# Minibinder mutations against a rhodanese domain-containing protein

Target, a rhodanese domain-containing protein from Betaproteobacteria: MQRAFRTLVALVVGTTLLSTALAGDKPQTPGQLAGGEVISVERGQALVAEGQAVFVDTRNPLNFGKGHVPGAMALAYREKSAYADDFDAGLDQFALERLPGDKQAPLVFYSDGPTGWKSYKAAVLAIRAGYARVYYMRGGWAQWEAAGLPVER

Starting minibinder, 89 residues: MSEEEREEYRSGFRYIFEGVFRDESDIEDFLDDLDDEELAELMLYLSFKDPEFGELAERFREGEVSRAYIKRRAREFLAEKRRAERRRR

Co-folded model of the target and the binder:
Amino acid sequence: MQRAFRTLVALVVGTTLLSTALAGDKPQTPGQLAGGEVISVERGQALVAEGQAVFVDTRNPLNFGKGHVPGAMALAYREKSAYADDFDAGLDQFALERLPGDKQAPLVFYSDGPTGWKSYKAAVLAIRAGYARVYYMRGGWAQWEAAGLPVER
Amino acid sequence: MSEEEREEYRSGFRYIFEGVFRDESDIEDFLDDLDDEELAELMLYLSFKDPEFGELAERFREGEVSRAYIKRRAREFLAEKRRAERRRR
């Protein structure tokens, strides 16, 4: 009789917590990038104008085709990991080997905006791979487009 | 739809077909990455070649067809278009 009571209570608590954990919208990405720098779309545009940075669009091919930052390379991040700064990169797919071989090349990662985790995760993986000049354009395509900045298709 | 919307759809449509998928695994990964809104939007892009996809977009948004069905239809279409693009090269 005592064993059944404990089992029932544990199941109820576990079910409630699981349901609550699955209910929310995507959290915003961190405002900081350890080993790199978070930049605005205005600074991103200055880097485009200078022509020295490699812009990496981590969005899916549908969104890239609708419009992207001029000169950006399409390198979609296949995201299955949680929306968290301690994400399990082993669940994801991102072809780091397609980044420029020069680890000193300035890289700018972007995705949809502050709730688009793909570019944050891509930037973290690039830093872990030894890239020395990693920028995260957190405002993403949403702020780029809203600011009326140049579009390439 | 407006002229601006039509031009946006034509641009995205060209990109999806012009060599972006290396193999059918890329097509599957692309479709798996789309949320429901993006999947419905993809159906609108495909409707430029097959008007039945326009009907599918509406039915999908209304919950009348499954996500699995929509993905199968899109995969078959994209795979055929990829094969056709490769024959021209």

The site centred on a target helix carrying Pro61, Leu62, Phe64, Gly65 and Lys66, with basic Arg78, Lys80 and Lys118 nearby. At the start, binder Tyr15, Val20, Phe30, Glu38, Glu41 and Tyr45 lay against that helix. Binder Asp29 rested on target Arg78, and binder Asp33 formed a salt bridge with target Lys118.

All structures and binding outcomes here came from computation, not experiment. Each mutant was made from, and compared with, the best design so far, called the incumbent.

## Around target Pro61, Phe64 and Arg78

V20I+E38F made predicted binding far weaker. Binder Val20 had touched target Pro61, while binder Glu38 had packed against target Leu62 and hydrogen-bonded to Asn63. Phenylalanine cannot make that bond, but the mutant could not be placed reliably on the target, so neither mutation could be singled out.

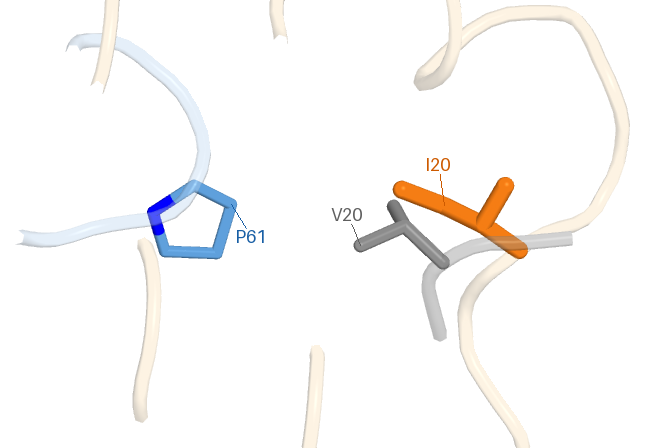
V20I overlaid on the earlier pose, with the old side chain in gray, the new one in orange and target Pro61 in blue. Here and below, any dashes link polar atoms that lie close in one sampled model; a bond that most other predictions lack is treated as absent in the text.

D26E left predicted binding about the same. In binder helix 2, Asp26 had only grazed target Arg78, and the longer glutamate found no lasting partner, so little appeared to be gained or lost.

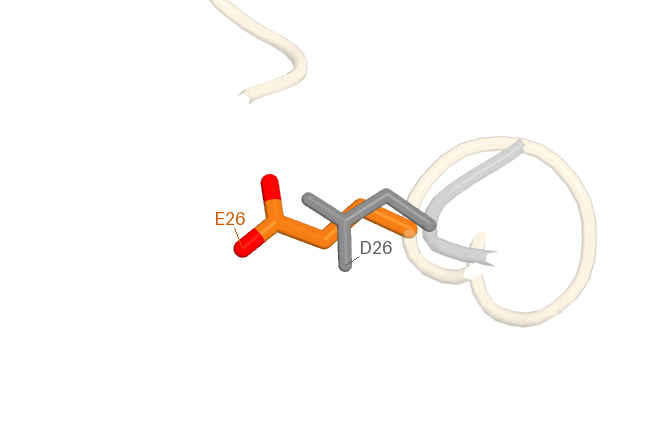
D26E, with no target residue near enough to draw.

With Y15V, predicted binding was essentially unchanged. Tyr15, in binder helix 1, had leaned on target Phe64; valine kept that contact and also reached Gly65. The aromatic ring seemed dispensable here.

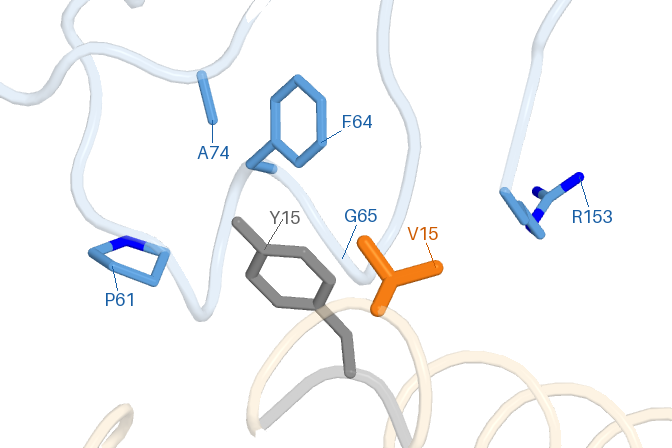
Y15V with target Pro61, Phe64, Gly65, Ala74 and Arg153.

Y15E+F30W+L42H made no appreciable difference to predicted binding. Binder Glu15 lost the contact with target Phe64. Binder Trp30 kept the old phenylalanine's packing against target Asn60 and Pro61, exchanged Leu62 for Ala76 and Arg78, and made a backbone hydrogen bond to Asn60. Where binder Leu42 had skimmed target Leu62, histidine met Leu62 and Lys66 and hydrogen-bonded to Asn63. The pose shifted, and gains may have offset losses.

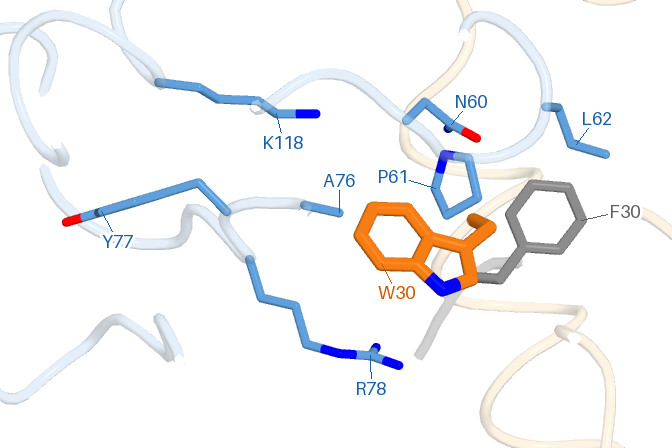
F30W among target residues including Asn60, Pro61, Leu62, Ala76 and Arg78.

Predicted binding held level with D29M. Methionine in binder helix 2 preserved the aspartate's packing against target Arg78 and extended to Gln93, suggesting that this design did not depend on a charge there. The starting design remained the incumbent.

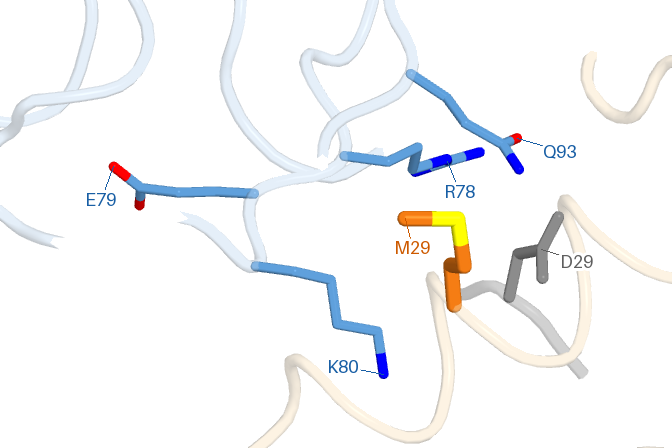
D29M beside target Arg78, Glu79, Lys80 and Gln93.

## Around target Leu62 and Lys66

E8K+D26E gave far stronger predicted binding and became the incumbent. Glu8, in binder helix 1, had lacked a stable contact, whereas lysine lay along target Lys66 and formed a salt bridge with Glu145, despite the positive Arg153 nearby. Binder Glu26 only brushed target Arg78. Binder Tyr9 and Phe13 settled onto target Leu62, with Tyr9 also meeting Lys66, while binder Glu41 lost its bridge to Lys66 and binder Tyr45 left Leu62. Since D26E alone had been neutral, the charge reversal at position 8 probably drove the gain, perhaps by drawing helix 1 onto the site.

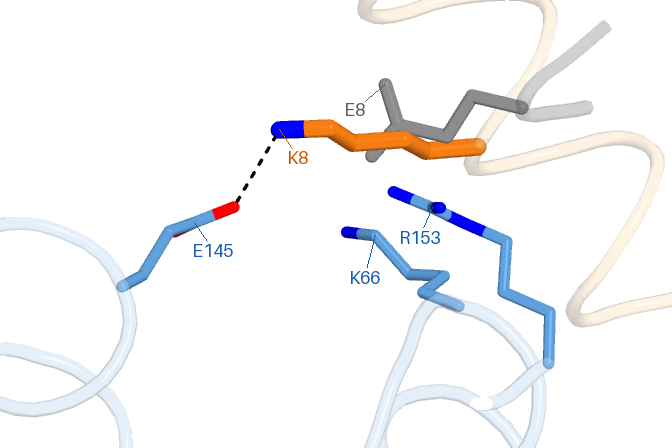
E8K with target Lys66, Glu145 and Arg153.

Y9Q+D29Y weakened predicted binding and was dropped. Glutamine lost the packing of binder Tyr9 against target Leu62 and Lys66, and binder Lys8 also left Lys66. Binder Tyr29 lay against target Arg78 and Lys80 but gave up the salt bridge that Asp29 now made with Arg78, although binder Glu26 formed one instead. Either the lost ring or the lost charge could have been responsible.

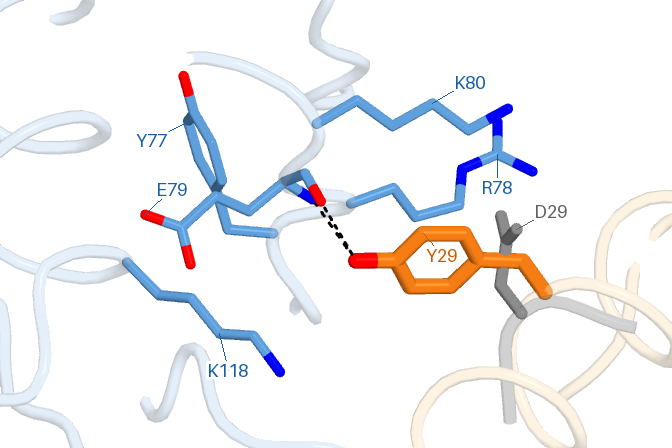
D29Y near target Tyr77, Arg78, Glu79, Lys80 and Lys118.

E38D strengthened predicted binding and was carried forward. In binder helix 3, aspartate kept the glutamate's contact with target Leu62 and added a salt bridge to Lys66. The charge was unchanged, so the shorter side chain presumably placed its carboxylate better for the lysine.

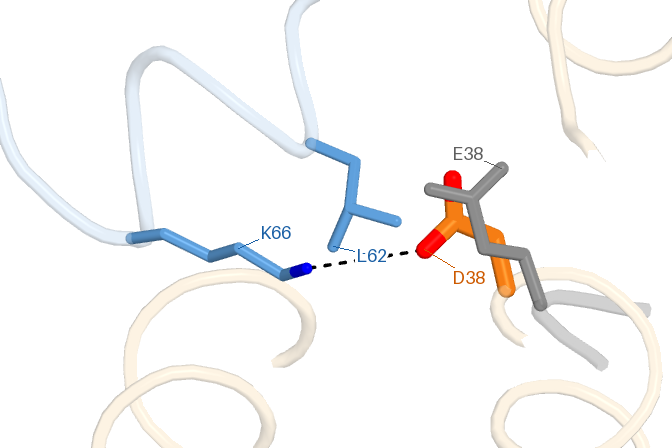
E38D beside target Leu62 and Lys66.

After G12S, predicted binding was far weaker, and the incumbent stood. Gly12, in binder helix 1, had made only glancing contact with target Leu62, Gly65 and Lys66. Serine hydrogen-bonded to the backbone of Leu62 and Lys66 and pressed against Leu62 and Gly65. However, the pose moved, binder Tyr9 and Phe13 came off target Leu62, and Tyr9 also left Lys66. New contacts, including a salt bridge from binder Glu4 to target Arg153, did not compensate. Glycine's lack of a side chain probably let the helices approach closely enough for its aromatic neighbours to pack.

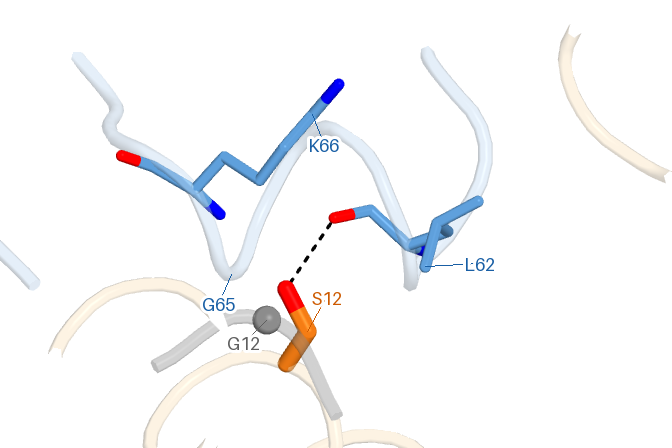
G12S with target Leu62, Gly65 and Lys66.

## Binder helix 4

F53Y+E55R+E58R produced stronger predicted binding, and all three mutations entered the incumbent. None of these positions held a consistent target contact before or after, although binder Glu26 gained packing against target Arg78. Replacing glutamates with arginines made the binder less negative and might have acted indirectly, but the contacts did not clearly explain the result.

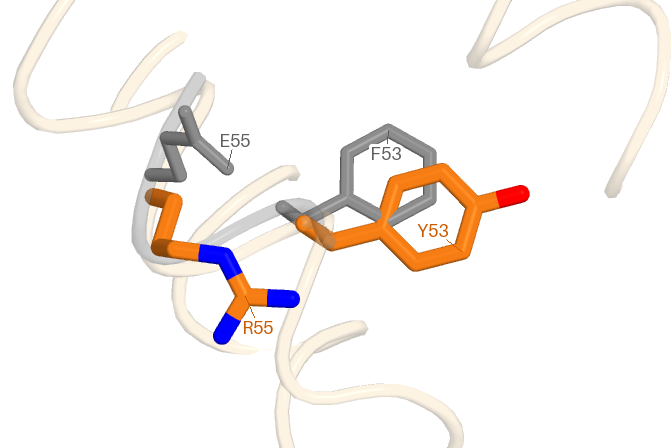
F53Y and E55R, with no target residue close enough to show.

## Binder helices 1 and 2 and their adjoining loops

Y9I+G12Q+L34K was predicted to bind far more weakly and was discarded. Binder Tyr9 and the loop residue Leu34 had both covered target Leu62, with binder Gly12 close by. No dependable pose emerged for the mutant. Removing a ring, filling the glycine's space and putting a charge beside a hydrophobic residue were all plausible costs, but they could not be separated.

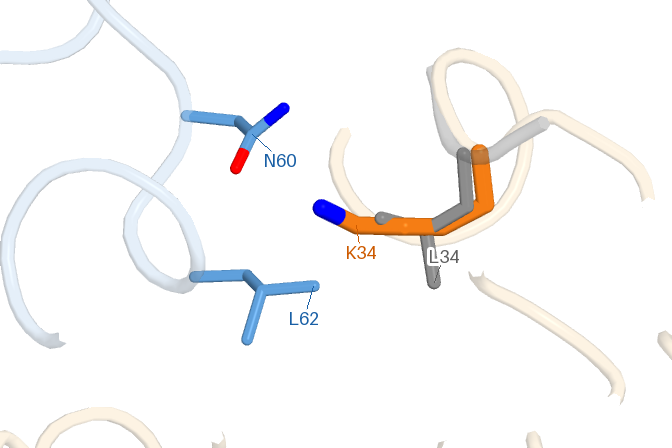
L34K superimposed on the earlier pose, with target Asn60 and Leu62.

For E26D+F30Y+L34A, predicted binding came out far weaker, leaving the incumbent in place. Binder Asp26 no longer packed against target Arg78 and merely brushed Pro61. Binder Tyr30 met target Asn60 and Leu62, where phenylalanine had covered Pro61 and Leu62, and binder Ala34 fell short of Leu62. The hydrogen bond from binder Ser25 to target Arg78 and the bridge from binder Asp29 to target Lys80 also disappeared. Thinner hydrophobic packing and lost polar contacts may both have contributed.

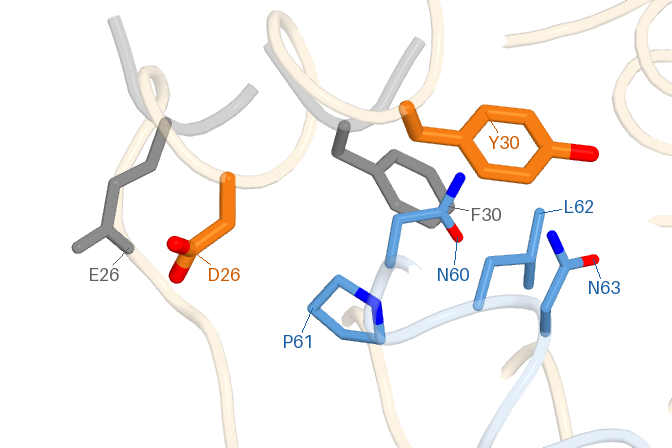
F30Y and E26D with target Asn60, Pro61, Leu62 and Asn63, the old binder overlaid on the new pose.

S11P+E18K led to much weaker predicted binding and was not kept. Binder Ser11 had hydrogen-bonded to the backbone of target Gly65; proline instead rested against Arg153. Binder Lys8 lost target Lys66 and Glu145, and binder Phe13 lost target Leu62. Binder position 18 had no stable contact in either form. Proline lacks both a hydroxyl and a backbone amide hydrogen and tends to distort helices, making it the likelier cause, though it was not tested alone.

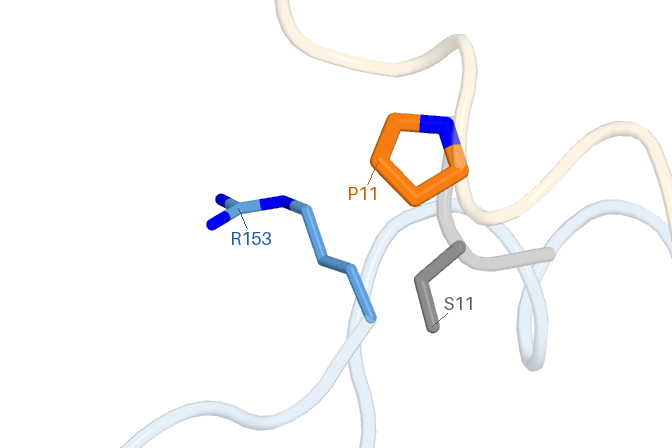
S11P beside target Arg153, with the old binder fitted onto the new pose.

G12A+D29E+D32E weakened predicted binding greatly, so the incumbent stayed. Unlike glycine, binder Ala12 packed against target Gly65 and Lys66, and it made a backbone-to-backbone hydrogen bond with Gly65. The pose shifted, separating binder Tyr9 from target Lys66 and binder Phe13 from target Leu62. Binder Glu29 still paired with target Arg78, but neither new glutamate kept its aspartate's salt bridge to target Lys80. The resemblance to G12S suggested crowding at position 12, possibly compounded by poorer placement of the longer acids.

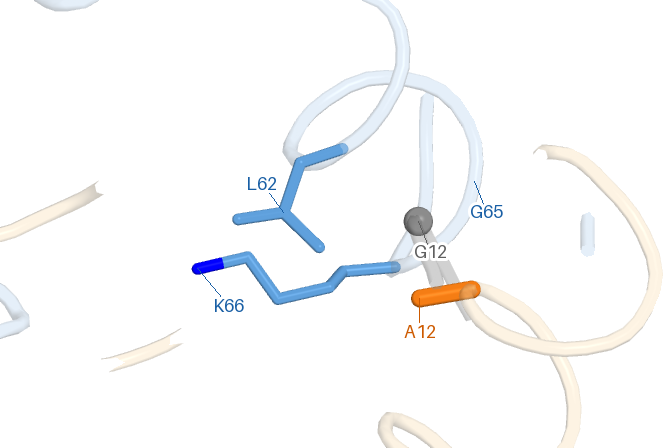
G12A with target Leu62, Gly65 and Lys66, the old binder superimposed on the new pose.

Predicted binding was far weaker with F21M+E26I, which was set aside. Phe21, in a binder loop, had lightly touched target Pro61, and methionine made no persistent contact. Binder Ile26 still lay against target Arg78, though without a complementary charge. The binder shifted: its Ser11 and Tyr15 engaged target Arg153, while its Lys8 lost target Lys66 and Glu145. That rearrangement may have mattered more than the local changes, but which mutation caused it was unclear.

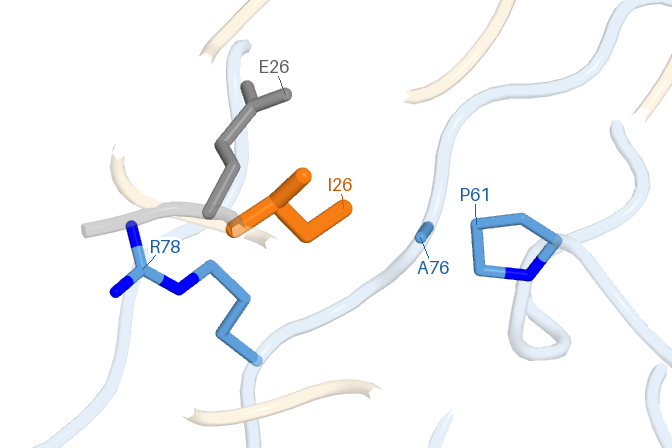
E26I near target Pro61, Ala76 and Arg78.

## The whole interface

The best design carried E8K+D26E+E38D+F53Y+E55R+E58R. Its predicted binding was far stronger than that of the start, and its interface was modelled with confidence.

Final sequence: MSEEEREKYRSGFRYIFEGVFRDESEIEDFLDDLDDEDLAELMLYLSFKDPEYGRLARRFREGEVSRAYIKRRAREFLAEKRRAERRRR

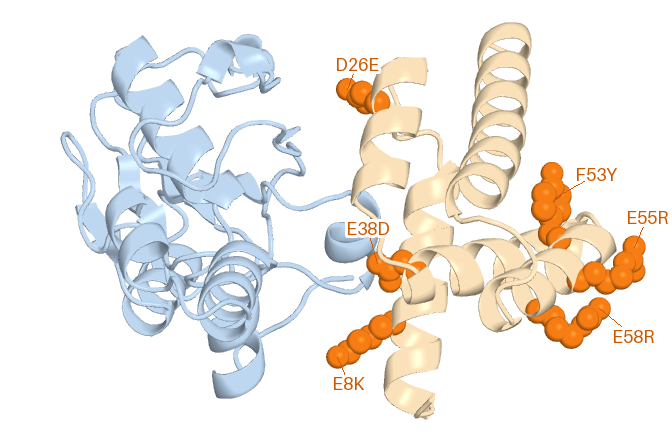
The final complex, with the target in pale blue, the binder in pale orange and side chains that differ from the start as orange spheres.

The predictions favored hydrophobic cover over target Pro61 and Leu62, supplied by binder Tyr9, Phe13, Ile16, Phe30 and Leu34. Binder Tyr15 joined this patch, although valine served about as well in the starting design. Along binder helix 1, they favored glycine at 12, a lysine at 8 that could reach target Glu145 and, less certainly, a serine at 11 bonded to the backbone of target Gly65.

Around that core, the favored design met the target's basic residues with acids: binder Asp38 for Lys66, Glu26 and Asp29 for Arg78, Asp29 and Asp32 for Lys80, and Asp33 for Lys118. Length mattered as well as charge, most clearly at position 38. The helix 4 mutations were supported only as a set.

The predictions argued against adding even a small side chain at binder position 12. On the less direct evidence of combined mutations, they also disfavored proline in helix 1, removal of Tyr9 or Leu34, and loss of the salt bridges to target Lys80. New hydrogen bonds did not rescue predicted binding when the binder's aromatic packing on target Leu62 was disrupted.